Designing a minibinder against glutaredoxin-related protein 5

The target is mitochondrial glutaredoxin-related protein 5, which helps deliver iron-sulfur clusters. The site spans several helices and their neighboring loops, mixing nonpolar and charged side chains.

Target sequence: MNTLIRSTARCFRAGAVLNIPQVDRHLPYASARLMCSADIEKNVAEMVKKDKVVVFMKGTPAQPMCGFSNAVVQILRMHGVDDYASYNVLEDQDIRQGVKTFSNWPTIPQVFFNGEFVGGCDILLQMHQNGDLVDEFKKLGISSALLDAEQESK

Starting binder, 70 residues in four helices: QRNFAEEFREDAKGYSKEQLKAMFESMKELMGGFTPEQMEAYERNGNLELMREMREFFEQMTRLMKEFLQ

Modelled complex:
Amino acid sequence: MNTLIRSTARCFRAGAVLNIPQVDRHLPYASARLMCSADIEKNVAEMVKKDKVVVFMKGTPAQPMCGFSNAVVQILRMHGVDDYASYNVLEDQDIRQGVKTFSNWPTIPQVFFNGEFVGGCDILLQMHQNGDLVDEFKKLGISSALLDAEQESK
Amino acid sequence: QRNFAEEFREDAKGYSKEQLKAMFESMKELMGGFTPEQMEAYERNGNLELMREMREFFEQMTRLMKEFLQ
């Protein structure tokens, strides 16, 4: 029992890997939170794989808290895509910073398709305008509500 | 609402002026309306009020971006 006590937690020497993704051995004691960037990035890497479409945003799709985040939500709604995982970065500063480090992208929102970073608001706007977004959804097995219109407009 | 504008300014600082100008032009095109085909597809999956809400939102965004770029 005392390994953990070693409080050598400070010395986490290297990293032994935790079996449980819970922080620090599943103890929700009010104990120190480890701000290890590697643990945060590992967590983000799992989050981006939760769904075919994953969005990190300010607020929620029902109540966006920033215009850039809402723009992504609205673009997805235009395509009829409303069944996706979203994470509100305002509720967790470690995730907010971690996703920026993970993607090497400095702004929120951030959009992932099949665990692959696609871009933020600017990229989704561009992909929507040039018709690429319909094709990307098709690759995901998602039929965009705009599929017929885009094919006929081209 | 008011936090909406503050969060906008915070995130806008992460884009270059060229990126913001490109986004501004793209949103202006969206405000020009959907094609008849897009409107029909959208009506099948949603409603016309949703289209109005989207247009109003993109109008708000273009105003904020214009002010920020001034």

All structures and binding effects described here are computed, not measured. Each step mutates the parent, meaning the best binder so far.

Step 1. Problem: Binder Y42, in helix 3, rests against target M78. What follows from Y to F at position 42? Solution: The predicted effect is neutral, and the parent stays. F42, lacking the hydroxyl, holds no steady target contact, so this contact seems dispensable.

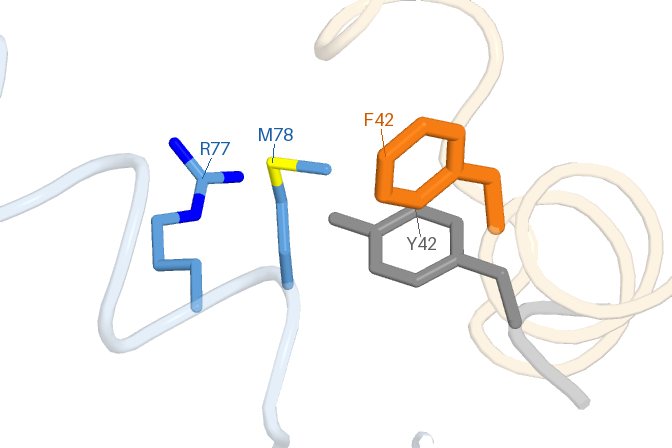
Y to F at position 42 near target R77 and M78, with the old side chain gray, the new one orange and target residues blue. Each close-up shows one of several predicted models, with close polar atoms joined by dashes; a bond that most other predictions lack is treated as absent in the text.

Step 2. Problem: In helix 4, binder L50 lies against target R77. How does L to Y at position 50 fare? Solution: It ties the parent in silico and is not kept. The ring also lies against R77, apparently replacing one adequate contact with another.

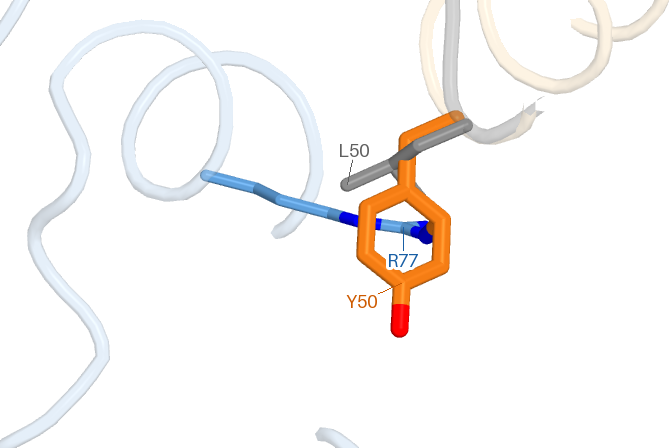
L to Y at position 50, with target R77.

Step 3. Problem: Binder Q38, in helix 3, touches target L146. What does Q to E at position 38 do? Solution: Predicted binding is about unchanged, so the parent stands. E38 has no lasting contact, plausibly because a charge suits leucine poorly. Elsewhere, binder Y15 gains a hydrogen bond to target D122, while binder F57 loses target A71.

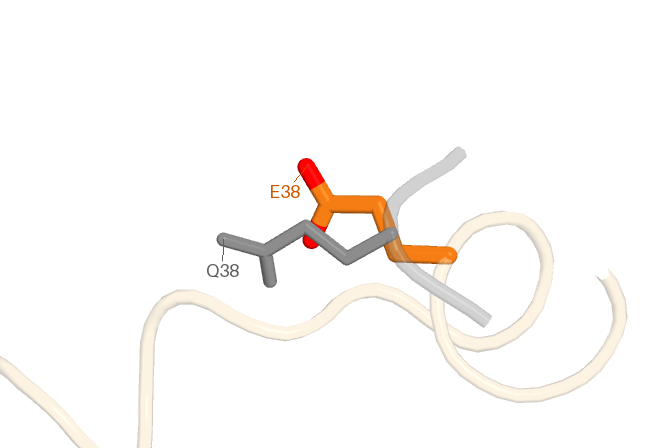
Q to E at position 38, with the old binder overlaid on the new pose and no target residue near enough to draw.

Step 4. Problem: Binder E29, in helix 2, only grazes target Q129. Does E to N at position 29 matter? Solution: The predicted effect is negligible, and the mutation is dropped. N29 grazes the same residue, suggesting that this edge position needs no charge.

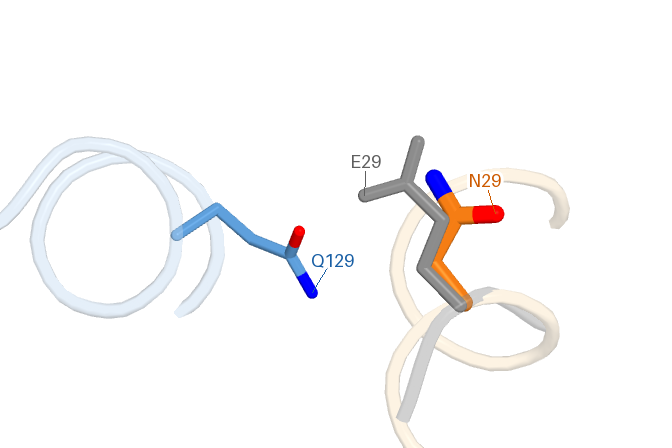
E to N at position 29, with target Q129.

Step 5. Problem: Binder M23, in helix 2, nestles among target F68, C121, D122 and L125. Binder E29 skims target Q129, and binder F58, in helix 4, covers target A71 and Q74. What comes of M to P at position 23, E to S at position 29 and F to A at position 58? Solution: The variant underperforms greatly in silico and is discarded. It cannot be placed reliably on the target. Proline may disrupt helix 2, and alanine removes a large nonpolar surface, but no mutation can be blamed individually.

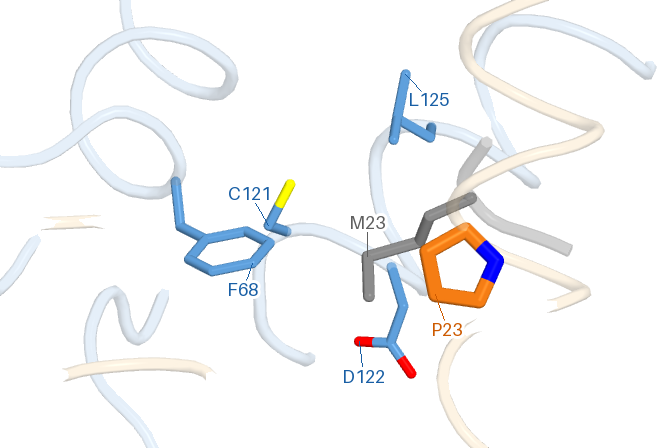
M to P at position 23, overlaid on the parent's pose, with target F68, C121, D122 and L125.

Step 6. Problem: Binder F4, in the N-terminal loop, lies across target M65, C66 and G67. What is the effect of F to W at position 4? Solution: The two designs are about level in silico, and the parent remains. The larger ring reaches the same residues. Binder Q19 adds a hydrogen bond to target D122, without evident benefit.

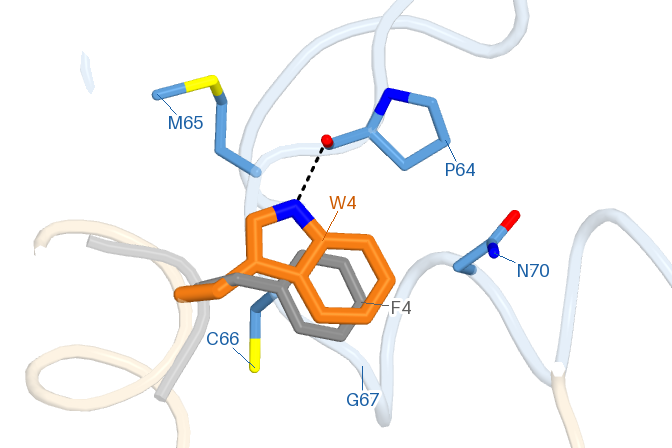
F to W at position 4, with target P64, M65, C66, G67 and N70.

Step 7. Problem: Binder G14, in helix 1, brushes target T107. What happens with G to E at position 14? Solution: The predicted effect is strongly positive, and this variant becomes the parent. E14 only skirts target K100 and T107. Binder Q19 bonds to target D122, while binder F4 loses target C66 and binder E7 loses target K58 and C66. These contacts hardly explain the gain. Glutamate favors helices more than glycine does, and its charge may suit the nearby target K58, R96 and K100.

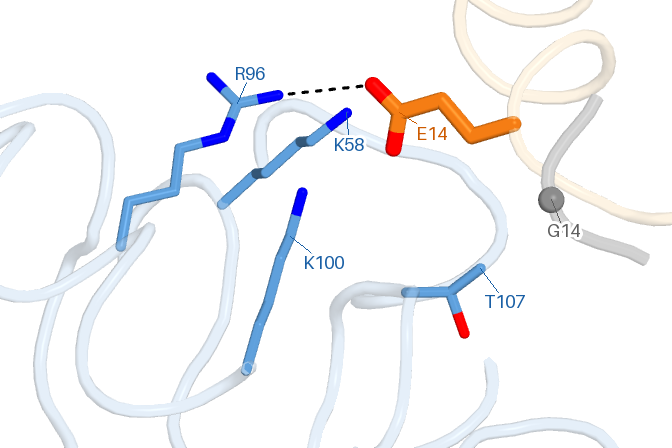
G to E at position 14, with target K58, R96, K100 and T107.

Step 8. Problem: In this parent, binder F4 rests only on target G67. How does F to W at position 4 fare here? Solution: It outperforms the parent in silico and is carried forward. W4 spreads over target P64, C66, G67 and N70, and binder R2 gains a hydrogen bond to the backbone of target P64. Unlike in step 6, the larger ring extends the contact, which probably explains the different result.

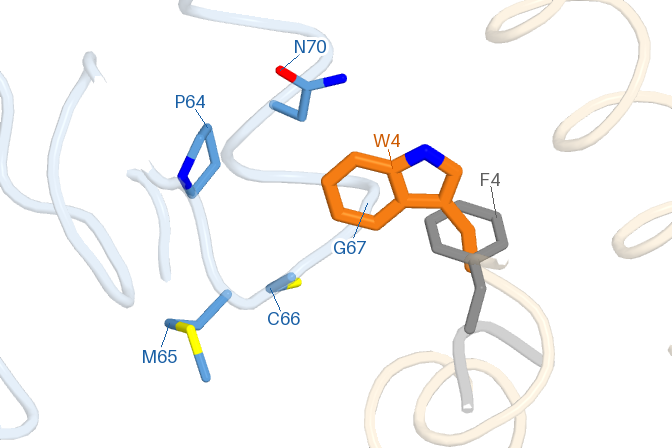
F to W at position 4 in the E14 binder, with target P64, M65, C66, G67 and N70.

Step 9. Problem: Binder A12 (helix 1) and L20 (helix 2) both press on target F68, while binder F57 (helix 4) covers target G67, N70, A71 and Q74. What results from A to W at position 12, L to M at position 20 and F to M at position 57? Solution: The predicted effect is severely negative, so the parent is retained. No dependable pose emerges. Tryptophan may crowd target F68, and methionine may replace a flat ring poorly, but their effects cannot be separated.

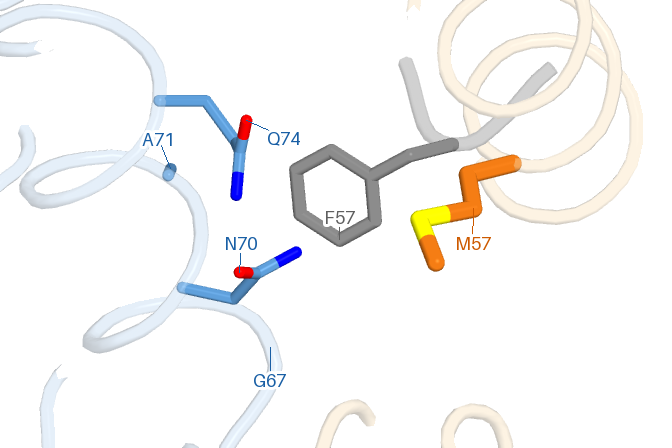
F to M at position 57, overlaid on the parent's pose, with target G67, N70, A71 and Q74.

Step 10. Problem: Binder N47, in helix 4, has no stable target contact. What does N to L at position 47 change? Solution: In silico it is a draw, and the parent stays. L47 lightly touches target R77, M78 and A145. Binder E37 meets target A149, binder Y42 takes up target M78 as binder F34 leaves it, and binder R44 forms a salt bridge with target D148. These peripheral changes apparently add little.

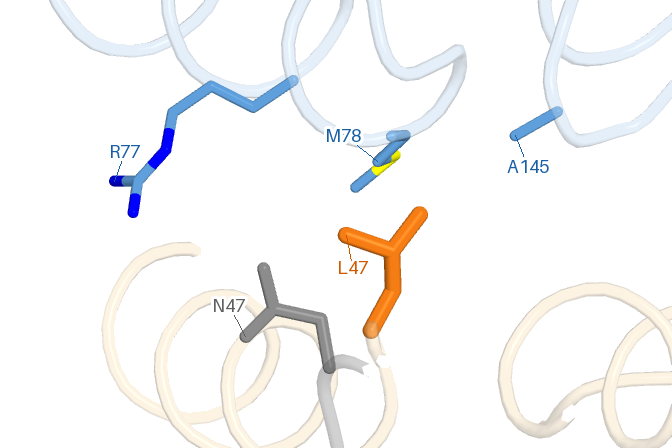
N to L at position 47, with the old binder overlaid on the new pose, near target R77, M78 and A145.

Step 11. Problem: Binder N45, in helix 3, makes no regular target contact. What about N to H at position 45? Solution: The predicted effect is neutral, and the mutation is left behind. H45 also finds no partner, which probably accounts for the tie.

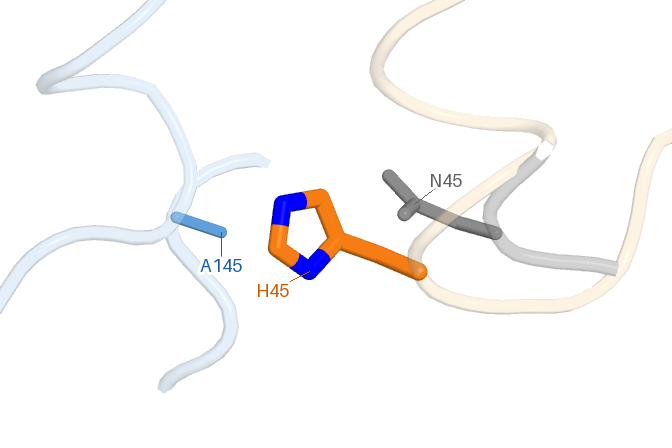
N to H at position 45, with target A145.

Step 12. Problem: Binder D11, in helix 1, forms a salt bridge with target K58 and touches target C66 and F68. Binder E29 and Y42 now rest on target Q129 and L146, respectively. What follows from D to W at position 11, E to Q at position 29 and Y to M at position 42? Solution: This combination underperforms by a wide margin in silico and is set aside. W11 keeps only target F68, Q29 makes a backbone hydrogen bond with target Q129, and M42 moves to target M78. Binder W4 loses target P64, and binder A12 loses target F68. Since positions 29 and 42 tolerated other changes, replacing the salt bridge with a bulky ring is the likeliest cause, though it is not tested alone.

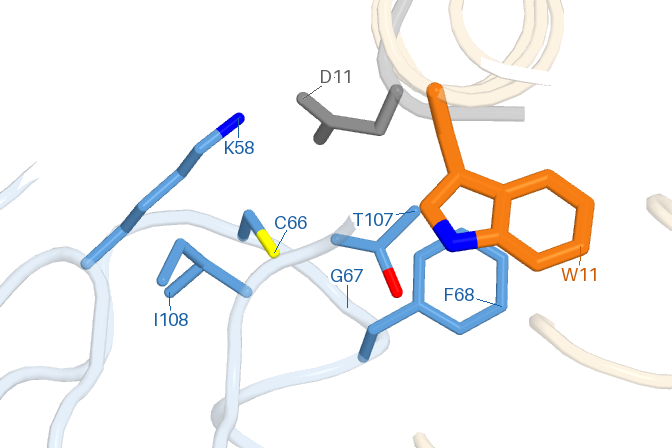
D to W at position 11, with target K58, C66, G67, F68, T107 and I108.

Step 13. Problem: Binder E7, in helix 1, grazes target M65 and C66; binder Y42 touches target L146; and binder E59, in helix 4, has no steady partner. How do E to D at position 7, Y to F at position 42 and E to R at position 59 fare together? Solution: Computed binding holds about level, and none is kept. D7 and R59 lack stable contacts, and F42 settles on target M78. Binder S26 gains a backbone hydrogen bond with target Q129, and binder E37 reaches target A149. The mutated positions appear marginal to the interface.

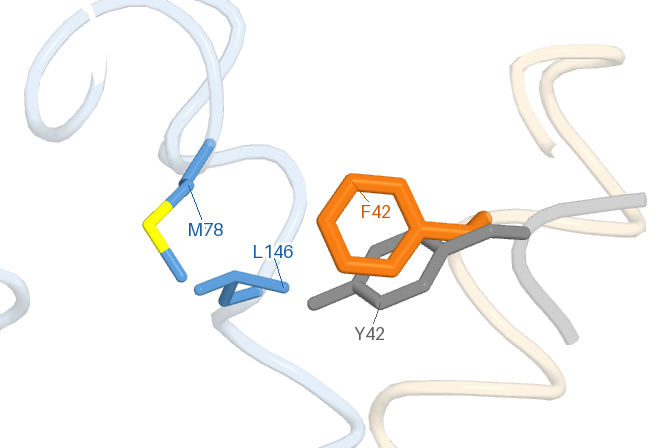
Y to F at position 42, with target M78 and L146.

Step 14. Problem: Binder L50 still leans on target R77. What does L to Y at position 50 do in this parent? Solution: It matches the parent in silico and is not adopted. Y50 keeps the contact and adds a hydrogen bond to the backbone of R77, perhaps gaining little over bonding to water.

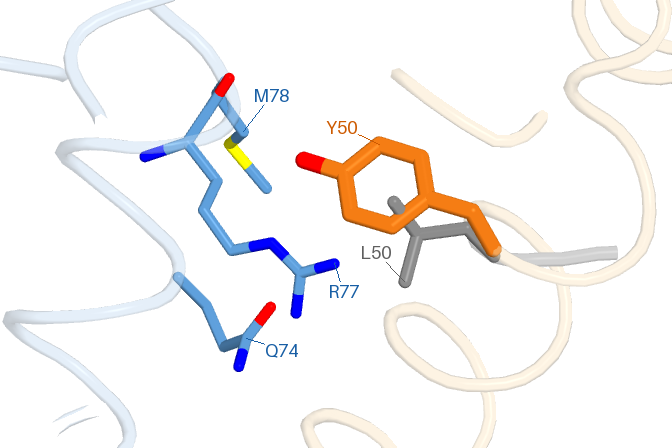
L to Y at position 50, with target Q74, R77 and M78.

Step 15. Problem: With binder Y42 against target L146, what is the effect of Y to F at position 42 alone? Solution: The predicted effect is neutral, leaving the parent in place. F42 loses steady contact, as in step 1, again suggesting that little depends on this tyrosine.

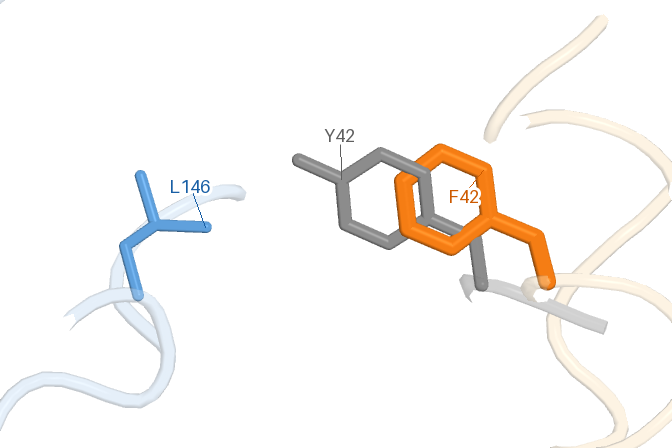
Y to F at position 42, with target L146.

Step 16. Problem: Binder R2 hydrogen-bonds to the backbone of target P64, binder F8 (helix 1) meets target F68, and binder F57 covers target G67, N70, A71 and Q74. What comes of R to N at position 2, F to E at position 8 and F to R at position 57? Solution: The predicted effect is strongly negative, and the parent is kept. The pose shifts. N2 and R57 hold no steady contacts, while E8 moves to target C66 and G67, bonding to the latter's backbone. Binder E7 engages target K58, with which binder E14 loses a salt bridge. Binder W4 trades target N70 for M65, and binder D11 loses target C66. Putting charges in place of two interface rings probably does the damage, though no mutation is isolated.

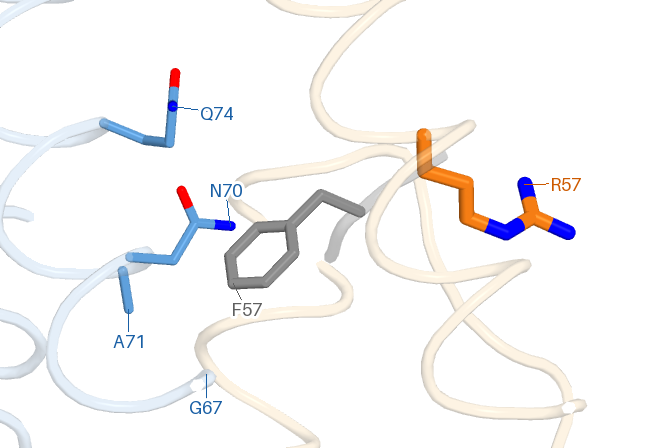
F to R at position 57, with target G67, N70, A71 and Q74.

Step 17. Problem: Binder N45 and N47 lack steady contacts, and binder L50 touches target R77. What results from combining N to H at position 45, N to L at position 47 and L to Y at position 50? Solution: The trio outperforms the parent in silico and is kept. H45 now rests on target A145, L47 skims target R77, M78, G80 and A145, and Y50 stays on target R77. The contacts gained by binder E37, Y42 and R44 in step 10 return, while binder L30 loses target H128 and binder F34 loses target M78. Each mutation alone was neutral in this parent, so small benefits may add up, or L47 may help bring H45 within reach.

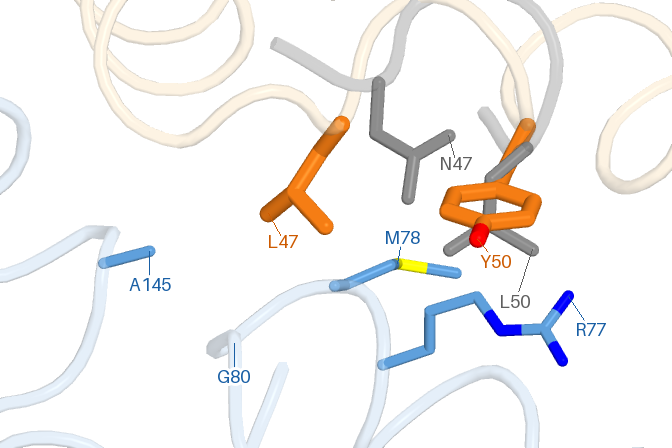
N to L at position 47 and L to Y at position 50, with the old binder overlaid on the new pose, near target R77, M78, G80 and A145.

The best design is that of step 17, carrying W4, E14, H45, L47 and Y50. It far outperforms the starting binder in silico, and its interface is predicted with confidence.

Final sequence: QRNWAEEFREDAKEYSKEQLKAMFESMKELMGGFTPEQMEAYERHGLLEYMREMREFFEQMTRLMKEFLQ

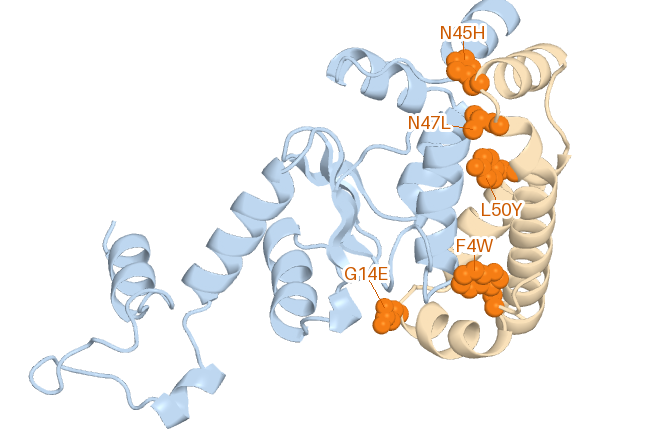
The final complex, with the target pale blue, the binder pale orange and side chains that differ from the start as orange spheres.

The predictions favor a largely nonpolar center. Binder F8, A12, Y15, L20, M23 and M61 surround target F68, and binder M23 and M27 cover target L125. Binder M54, F57 and F58 line the target helix running from G67 to M78. Beside this center, the predictions favor acids at binder positions 11 and 14: in the final model, both form salt bridges with target K58, and E14 also pairs with target R96. With E14 present, tryptophan is preferred at binder position 4, over the target's P64 loop. Binder H45, L47 and Y50 are favored as a group near target R77 and A145.

Binder positions 29, 38 and 42 tolerate conservative changes in silico. The predictions argue against proline in helix 2, bulky rings at binder positions 11 and 12, and replacing the rings at binder positions 8, 57 and 58, although each of these warnings rests on mutations tested only in combination.